Side-chain replacements in a minibinder against RuvX

The target was the Holliday junction resolvase RuvX from Acidiferrobacter, possibly a single domain of it: MNTQTYLGFDYGTKSIGVAVGRLASARAEGAGCVAGLKSGPDWDAISRLVQLWQPQGLVVGLPRNMDGTDNAMTALSLRFGRRLDGRYHLPVYWVDERLTTVAVREHVRDTGARKTRRKAMLDTLAAVAILQAFFDEPQQRTRWQEQGKAG

The starting design was a 93-residue minibinder: MELTPEEERLIERGVEIARRKFDELAAAGELGAEEVARTAMKEAFIRMAEAFADANEEDEDAVLMRRLVAAWYVLYDRLYRLLRRLKREYRRR

The site centred on a helical stretch of the target, running from basic Arg114, Arg117 and Arg118 through hydrophobic Met121, Leu125 and Val128 to polar Gln132. Target loops around Ala28, Met66 and Thr101 flanked it. The binder faced this surface with helices 2 and 3 and the loop between them. Every structure here, and every rise, fall or lack of change in affinity, was computed rather than measured.

Variant 1 had tryptophan in place of Tyr73, a binder helix 3 residue that lay against the target's Arg27 and Gln132 and hydrogen-bonded to Gln132 and the Ala28 backbone. Predicted affinity fell sharply relative to the starting design. No reliable binding geometry emerged, but the larger ring, lacking a hydroxyl, probably could not reproduce those bonds.

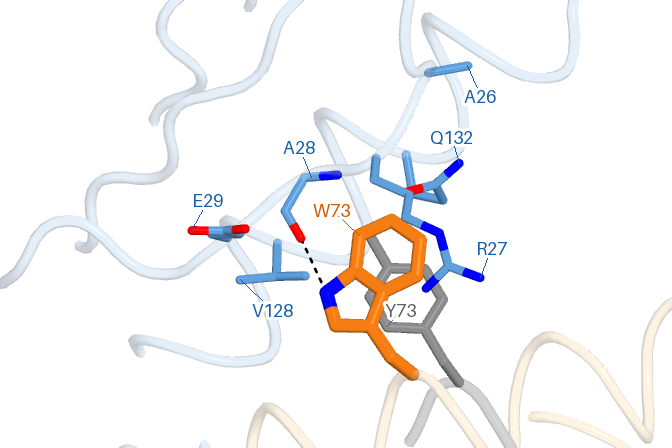
Tryptophan in place of Tyr73 near target Arg27, Ala28 and Gln132, with the old side chain gray, the new one orange and target residues blue. Throughout, dashed lines are the polar contacts of just the one model drawn; the text follows the consensus of the predictions, so the two can differ.

Variant 2 put tyrosine in place of Trp72 on helix 3, where the indole hydrogen-bonded to target Thr101 and touched Leu125, Ala129 and Gln132. Predicted affinity hardly moved, so the start remained the current lead. Tyrosine kept the hydrogen bond and contacted target Val102, Leu125, Val128 and Ala129, suggesting that either polar aromatic could do this job.

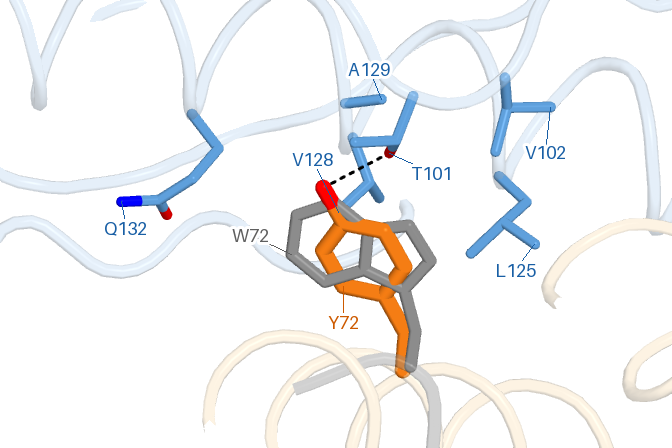
Tyrosine in place of Trp72, among target Thr101, Leu125 and Ala129.

Variant 3 carried glutamine in place of Asp61, which sat early in helix 3 and formed a salt bridge with target Arg117. Predicted affinity fell, and the complex could not be modelled with confidence. Losing the charge pair may have mattered in this background, although that does not establish a general need for an acid here.

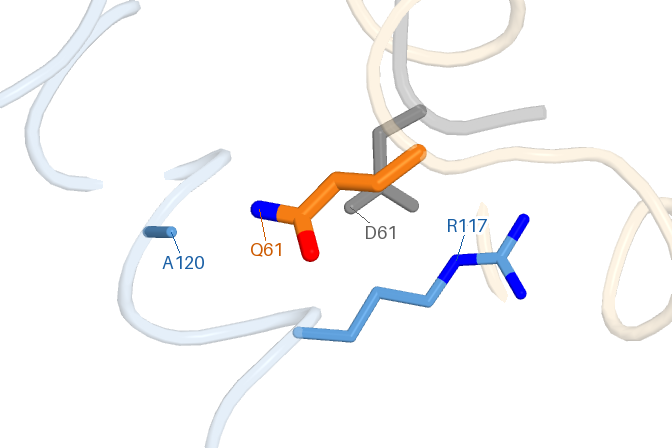
Glutamine in place of Asp61, beside target Arg117 and Ala120.

Variant 4 had leucine in place of Val69, the helix 3 residue resting on target Val128. The result was a fall in predicted affinity. The binder's placement was uncertain, but a longer side chain may have crowded a spot where the helices approached closely.

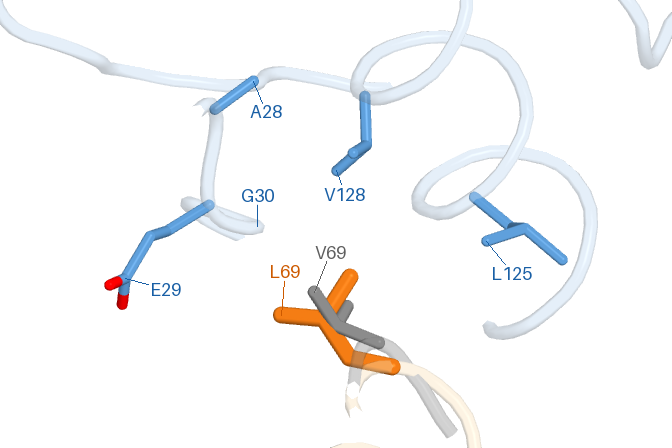
Leucine in place of Val69, near target Gly30, Leu125 and Val128.

Variant 5 used methionine in place of Arg38 on helix 2. The arginine had hydrogen-bonded to the backbone of target Arg98 and leaned on Leu99. Predicted affinity fell steeply, with no dependable model of the complex. Methionine's side chain cannot donate that hydrogen bond, a plausible cause of the loss.

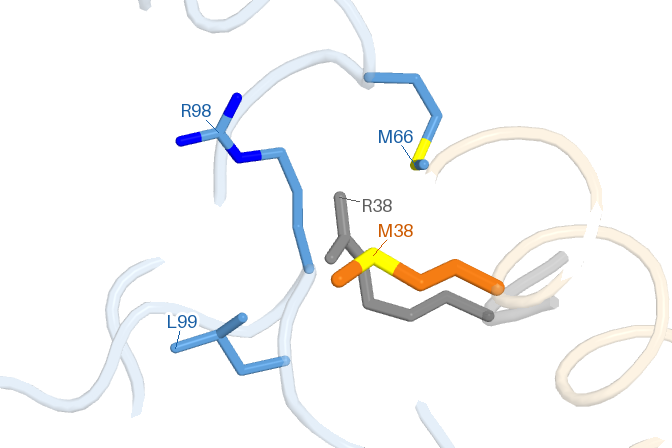
Methionine in place of Arg38, overlaid on the earlier pose with target Met66, Arg98 and Leu99.

Variant 6 put serine in place of Tyr73, the ring that contacted target Arg27, Ala28 and Gln132. A large fall in predicted affinity followed, and the binding mode was unresolved. Serine has a hydroxyl too, but presumably lacked the reach and packing surface that the ring supplied.

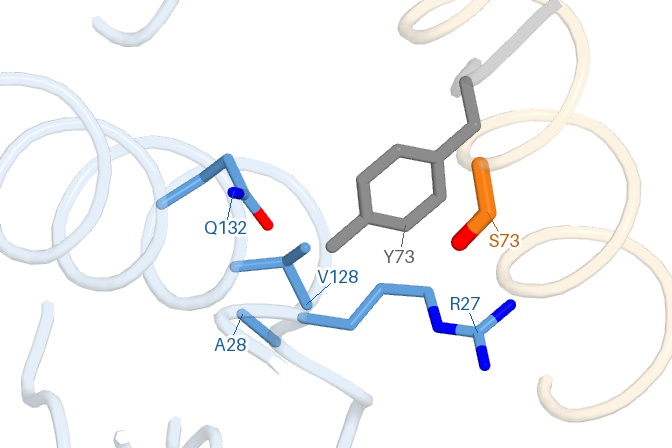
Serine in place of Tyr73, with target Arg27, Ala28 and Gln132.

Variant 7 had proline in place of Asp61, the salt-bridge partner of target Arg117. Predicted affinity fell. Proline both removes the charge and restricts the backbone; either could have contributed, and there was no trustworthy structure to distinguish them.

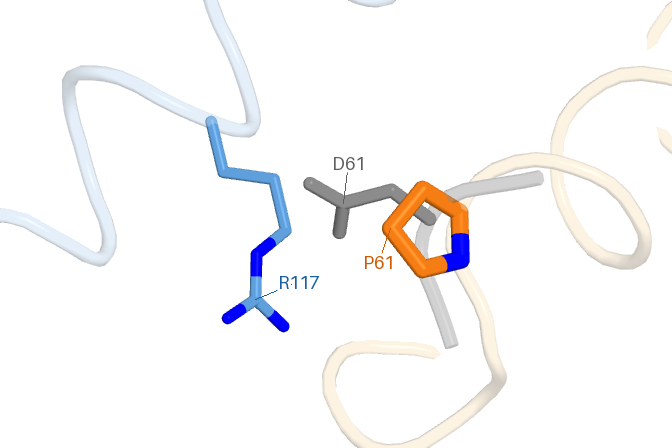
Proline in place of Asp61, next to target Arg117.

Variant 8 combined valine in place of Arg38 with aspartate in place of Glu57. Arg38 had contacted target Arg98 and Leu99, while Glu57, in the binder's loop, paired with target Arg114 and made a backbone hydrogen bond to Arg117. Predicted affinity fell heavily, leaving no convincing pose. Losing Arg38 could have sufficed, as variant 5 suggested, but the shorter acid's effect was not isolated.

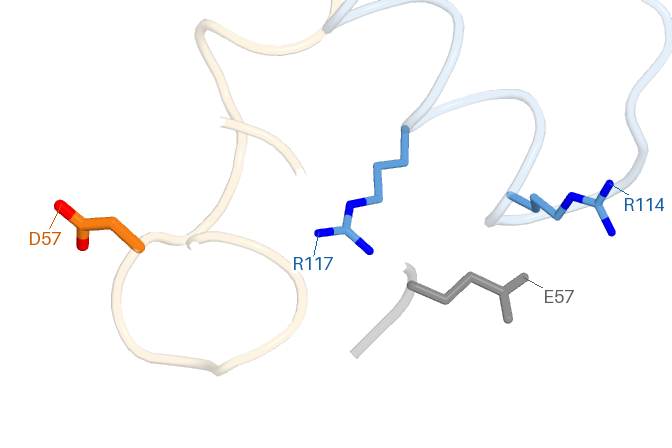
Aspartate in place of Glu57, superimposed on the earlier pose beside target Arg114 and Arg117.

Variant 9 carried asparagine in place of Met65, which stretched from helix 3 across target Met121, Thr124 and Leu125. Predicted affinity fell below that of the start, still the current lead. New contacts could not be assigned reliably, but a short polar amide was probably a poor cover for this largely hydrophobic patch.

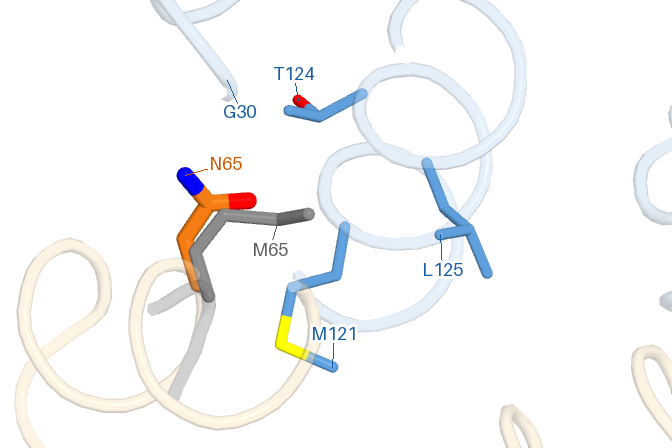
Asparagine in place of Met65, facing target Met121, Thr124 and Leu125.

Variant 10 had arginine in place of Tyr76, which lay farther along helix 3 against target Thr101. Predicted affinity rose sharply, and this became the current lead. Arginine kept the Thr101 contact and added a salt bridge to target Asp136, while binder Arg38 gained contact with target Met66. The likely benefit was a long, positive side chain reaching an acid that tyrosine had left unpaired.

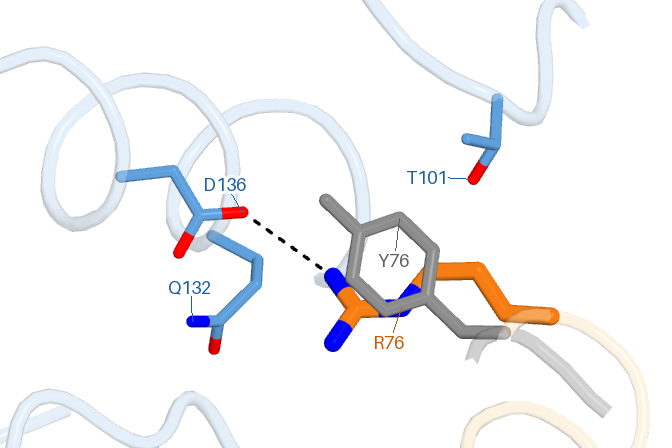
Arginine in place of Tyr76, with target Thr101, Gln132 and Asp136.

Variant 11 paired valine in place of Phe45 with asparagine in place of Tyr73. Phe45, on helix 2, had touched target Thr101 and Val102, and Tyr73 had linked target Ala28 and Gln132. Predicted affinity fell far below the current lead's, and no clear docking arrangement was found. Earlier results made the loss of Tyr73 the likelier cause, though this pair alone could not show it.

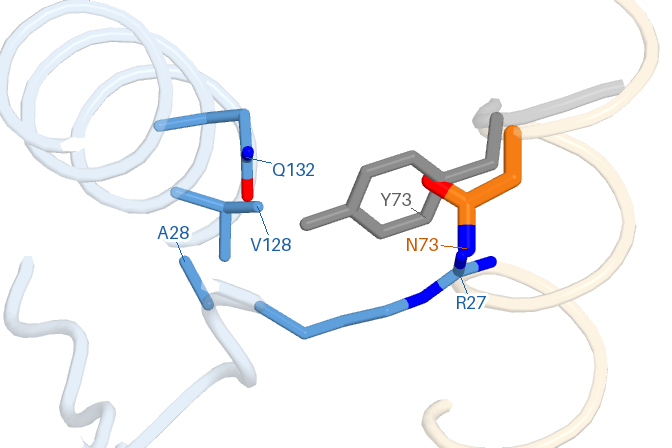
Asparagine in place of Tyr73, laid onto the earlier pose near target Arg27, Ala28 and Gln132.

Variant 12 paired valine in place of Phe45 with leucine in place of Asp59. The phenylalanine had rested on target Thr101 and Val102, and the loop aspartate had made a backbone hydrogen bond to target Arg117. Predicted affinity rose, so both replacements joined Arg76 in the current lead. Val45 only grazed target Leu125, and Leu59 kept the backbone bond. These contacts did not explain the gain, and neither replacement could be credited alone.

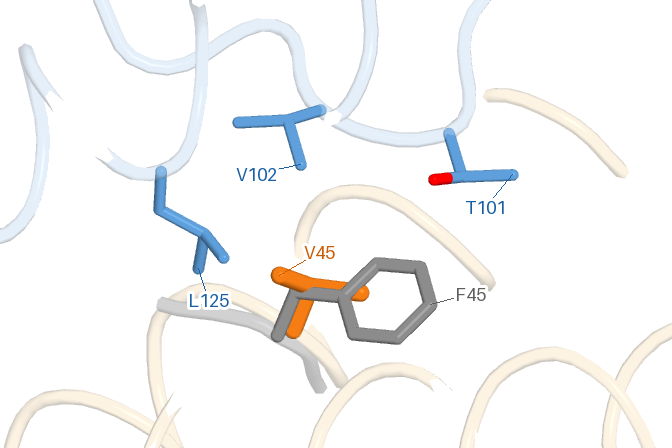
Valine in place of Phe45, near target Thr101, Val102 and Leu125.

Variant 13 put leucine in place of Asp54, a helix 2 residue salt-bridged to target Arg114 and Arg118. Predicted affinity was essentially unchanged, and the replacement was not kept. Leucine made no lasting contact with the target. The bridges may have been worth little overall, as often happens when water competes for surface charges.

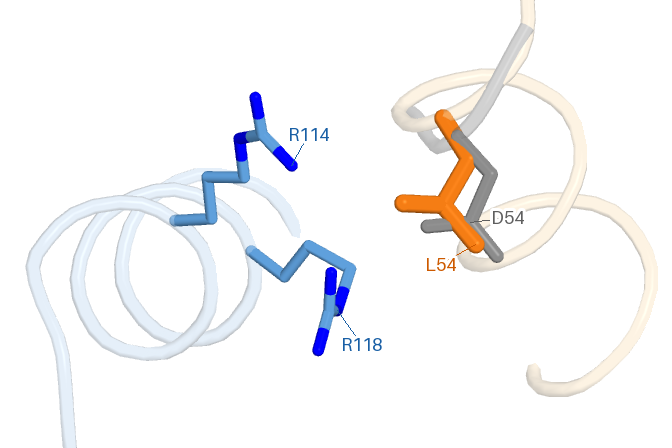
Leucine in place of Asp54, beside target Arg114 and Arg118.

Variant 14 had alanine in place of Asp61 and phenylalanine in place of Tyr80, both on helix 3. The aspartate had paired with target Arg117, and the tyrosine had brushed target Thr101. Predicted affinity held level, and the current lead stayed. Ala61 scarcely reached Arg117, and Phe80 had no consistent partner. Binder Glu57 lost its backbone bond to Arg117, while binder Lys42 gained a hydrogen bond to the target's Glu97 backbone. The Asp61 bridge thus seemed dispensable here, perhaps because other contacts compensated.

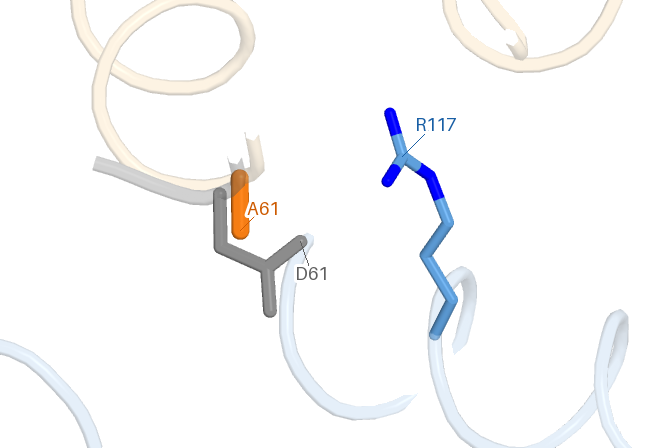
Alanine in place of Asp61, with target Arg117.

Variant 15 again had tyrosine in place of Trp72, which in the current lead lay against target Leu125, Val128, Ala129 and Gln132. There was no appreciable change in predicted affinity, and tryptophan was retained. Tyrosine hydrogen-bonded to target Thr101 and touched Val102, Leu125 and Val128, while binder Arg38 lost contact with target Met66. The two rings appeared interchangeable in both backgrounds.

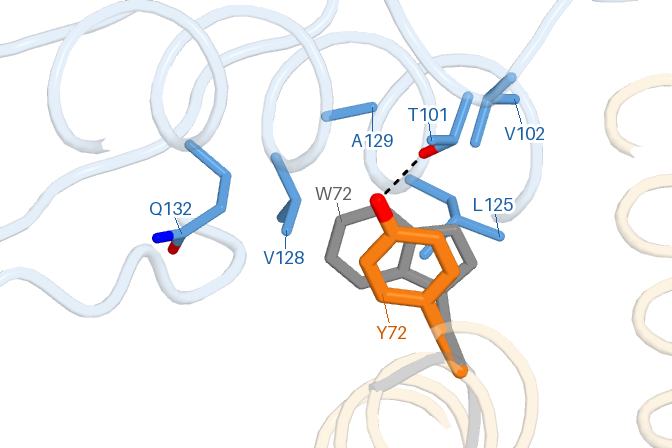
Tyrosine in place of Trp72, surrounded by target Thr101, Val102, Leu125 and Val128.

Variant 16 used alanine in place of Leu59, the loop residue whose backbone bonded to target Arg117. Predicted affinity stayed about the same, and so leucine remained. Alanine preserved the bond, as expected for a main-chain interaction, implying that leucine's bulk had contributed little to variant 12.

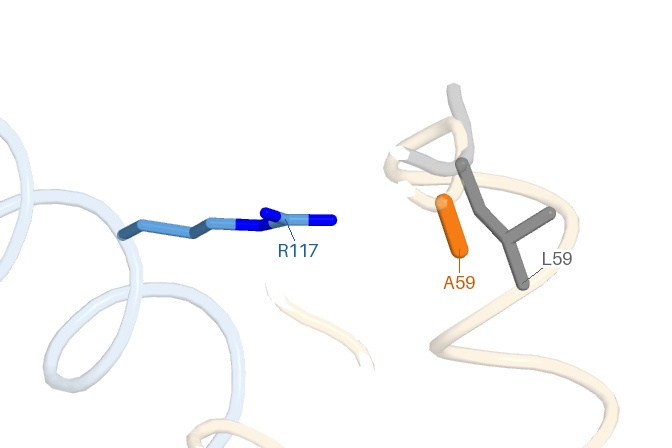
Alanine in place of Leu59, next to target Arg117.

Variant 17 combined tryptophan in place of Leu64 with phenylalanine in place of Leu68. Both helix 3 leucines had contacted target Met121, and Leu68 also met target Leu125. Predicted affinity fell by a wide margin. Trp64 touched target Arg118 and Met121, and Phe68 touched target Leu122 and Leu125. However, binder Ala53, Asp54 and Glu57 lost their respective interactions with target Met121, Arg118 and Arg117. One or both rings may have wedged that end of the interface apart.

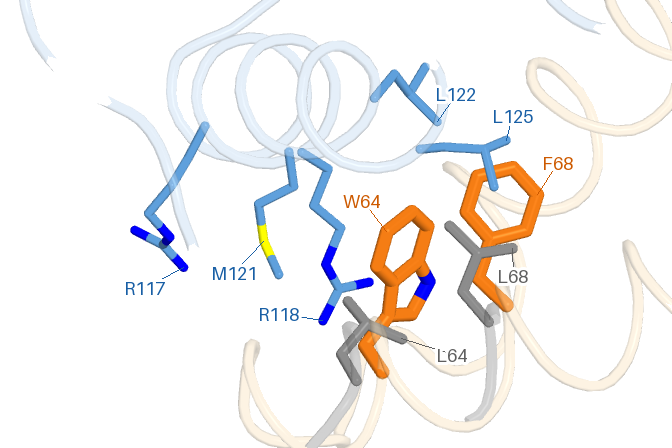
Tryptophan in place of Leu64 and phenylalanine in place of Leu68, with target Arg118, Met121, Leu122 and Leu125.

Variant 18 carried arginine in place of Val45 and asparagine in place of Tyr80, residues that had only lightly touched target Leu125 and Thr101, respectively. Predicted affinity was much as before, and neither was adopted. The binder shifted, with Arg45 lying against target Leu125, Ala126 and Ala129, and Asn80 making no stable contact. Binder Glu35 and Arg38 gained salt bridges to target Arg98 and Glu137, respectively, while Arg38 left target Met66. The new arrangement apparently offered no net advantage despite its added contacts.

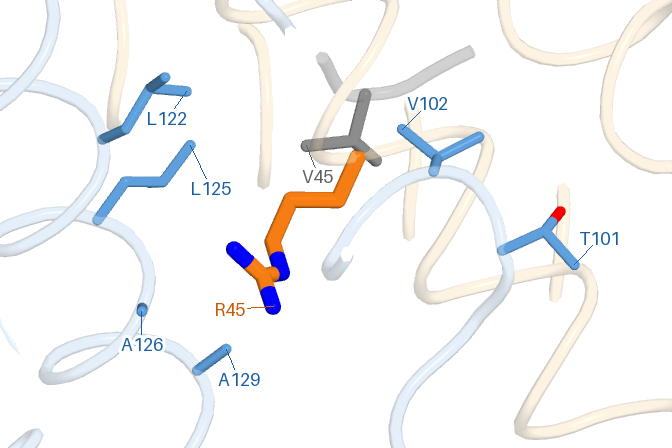
Arginine in place of Val45, near target Leu125, Ala126 and Ala129.

The best design overall was variant 12, whose predicted affinity was far above the start's. It had valine in place of Phe45, leucine in place of Asp59 and arginine in place of Tyr76, and its interface was modelled with confidence.

Its sequence was: MELTPEEERLIERGVEIARRKFDELAAAGELGAEEVARTAMKEAVIRMAEAFADANEELEDAVLMRRLVAAWYVLRDRLYRLLRRLKREYRRR

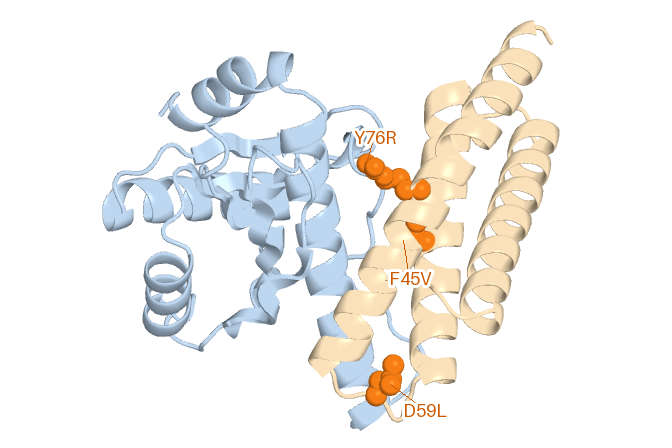
The whole final complex, with the target pale blue, the binder pale orange and side chains that differ from the start as orange spheres.

For this target, the predictions favored a binder whose helix 3 laid moderately sized hydrophobic residues (Leu64, Met65, Leu68 and Val69) along target Met121, Leu125 and Val128, followed by tryptophan or tyrosine at position 72. They also favored well-placed polar anchors: binder Tyr73 for target Ala28 and Gln132, binder Arg38 for the target's Arg98 backbone, and binder Arg76 for target Asp136, despite the like charge of target Arg27 nearby.

Binder positions 45, 54, 59 and 80 looked more permissive, although Val45 and Leu59 together were preferred to the original pair. Asp61 was the safer choice at its position, with alanine tolerated in one later combination. The predictions went against replacing Tyr73 or Arg38, putting glutamine or proline at 61 or a short polar residue at 65, lengthening Val69 to leucine, and enlarging 64 and 68 together into aromatics.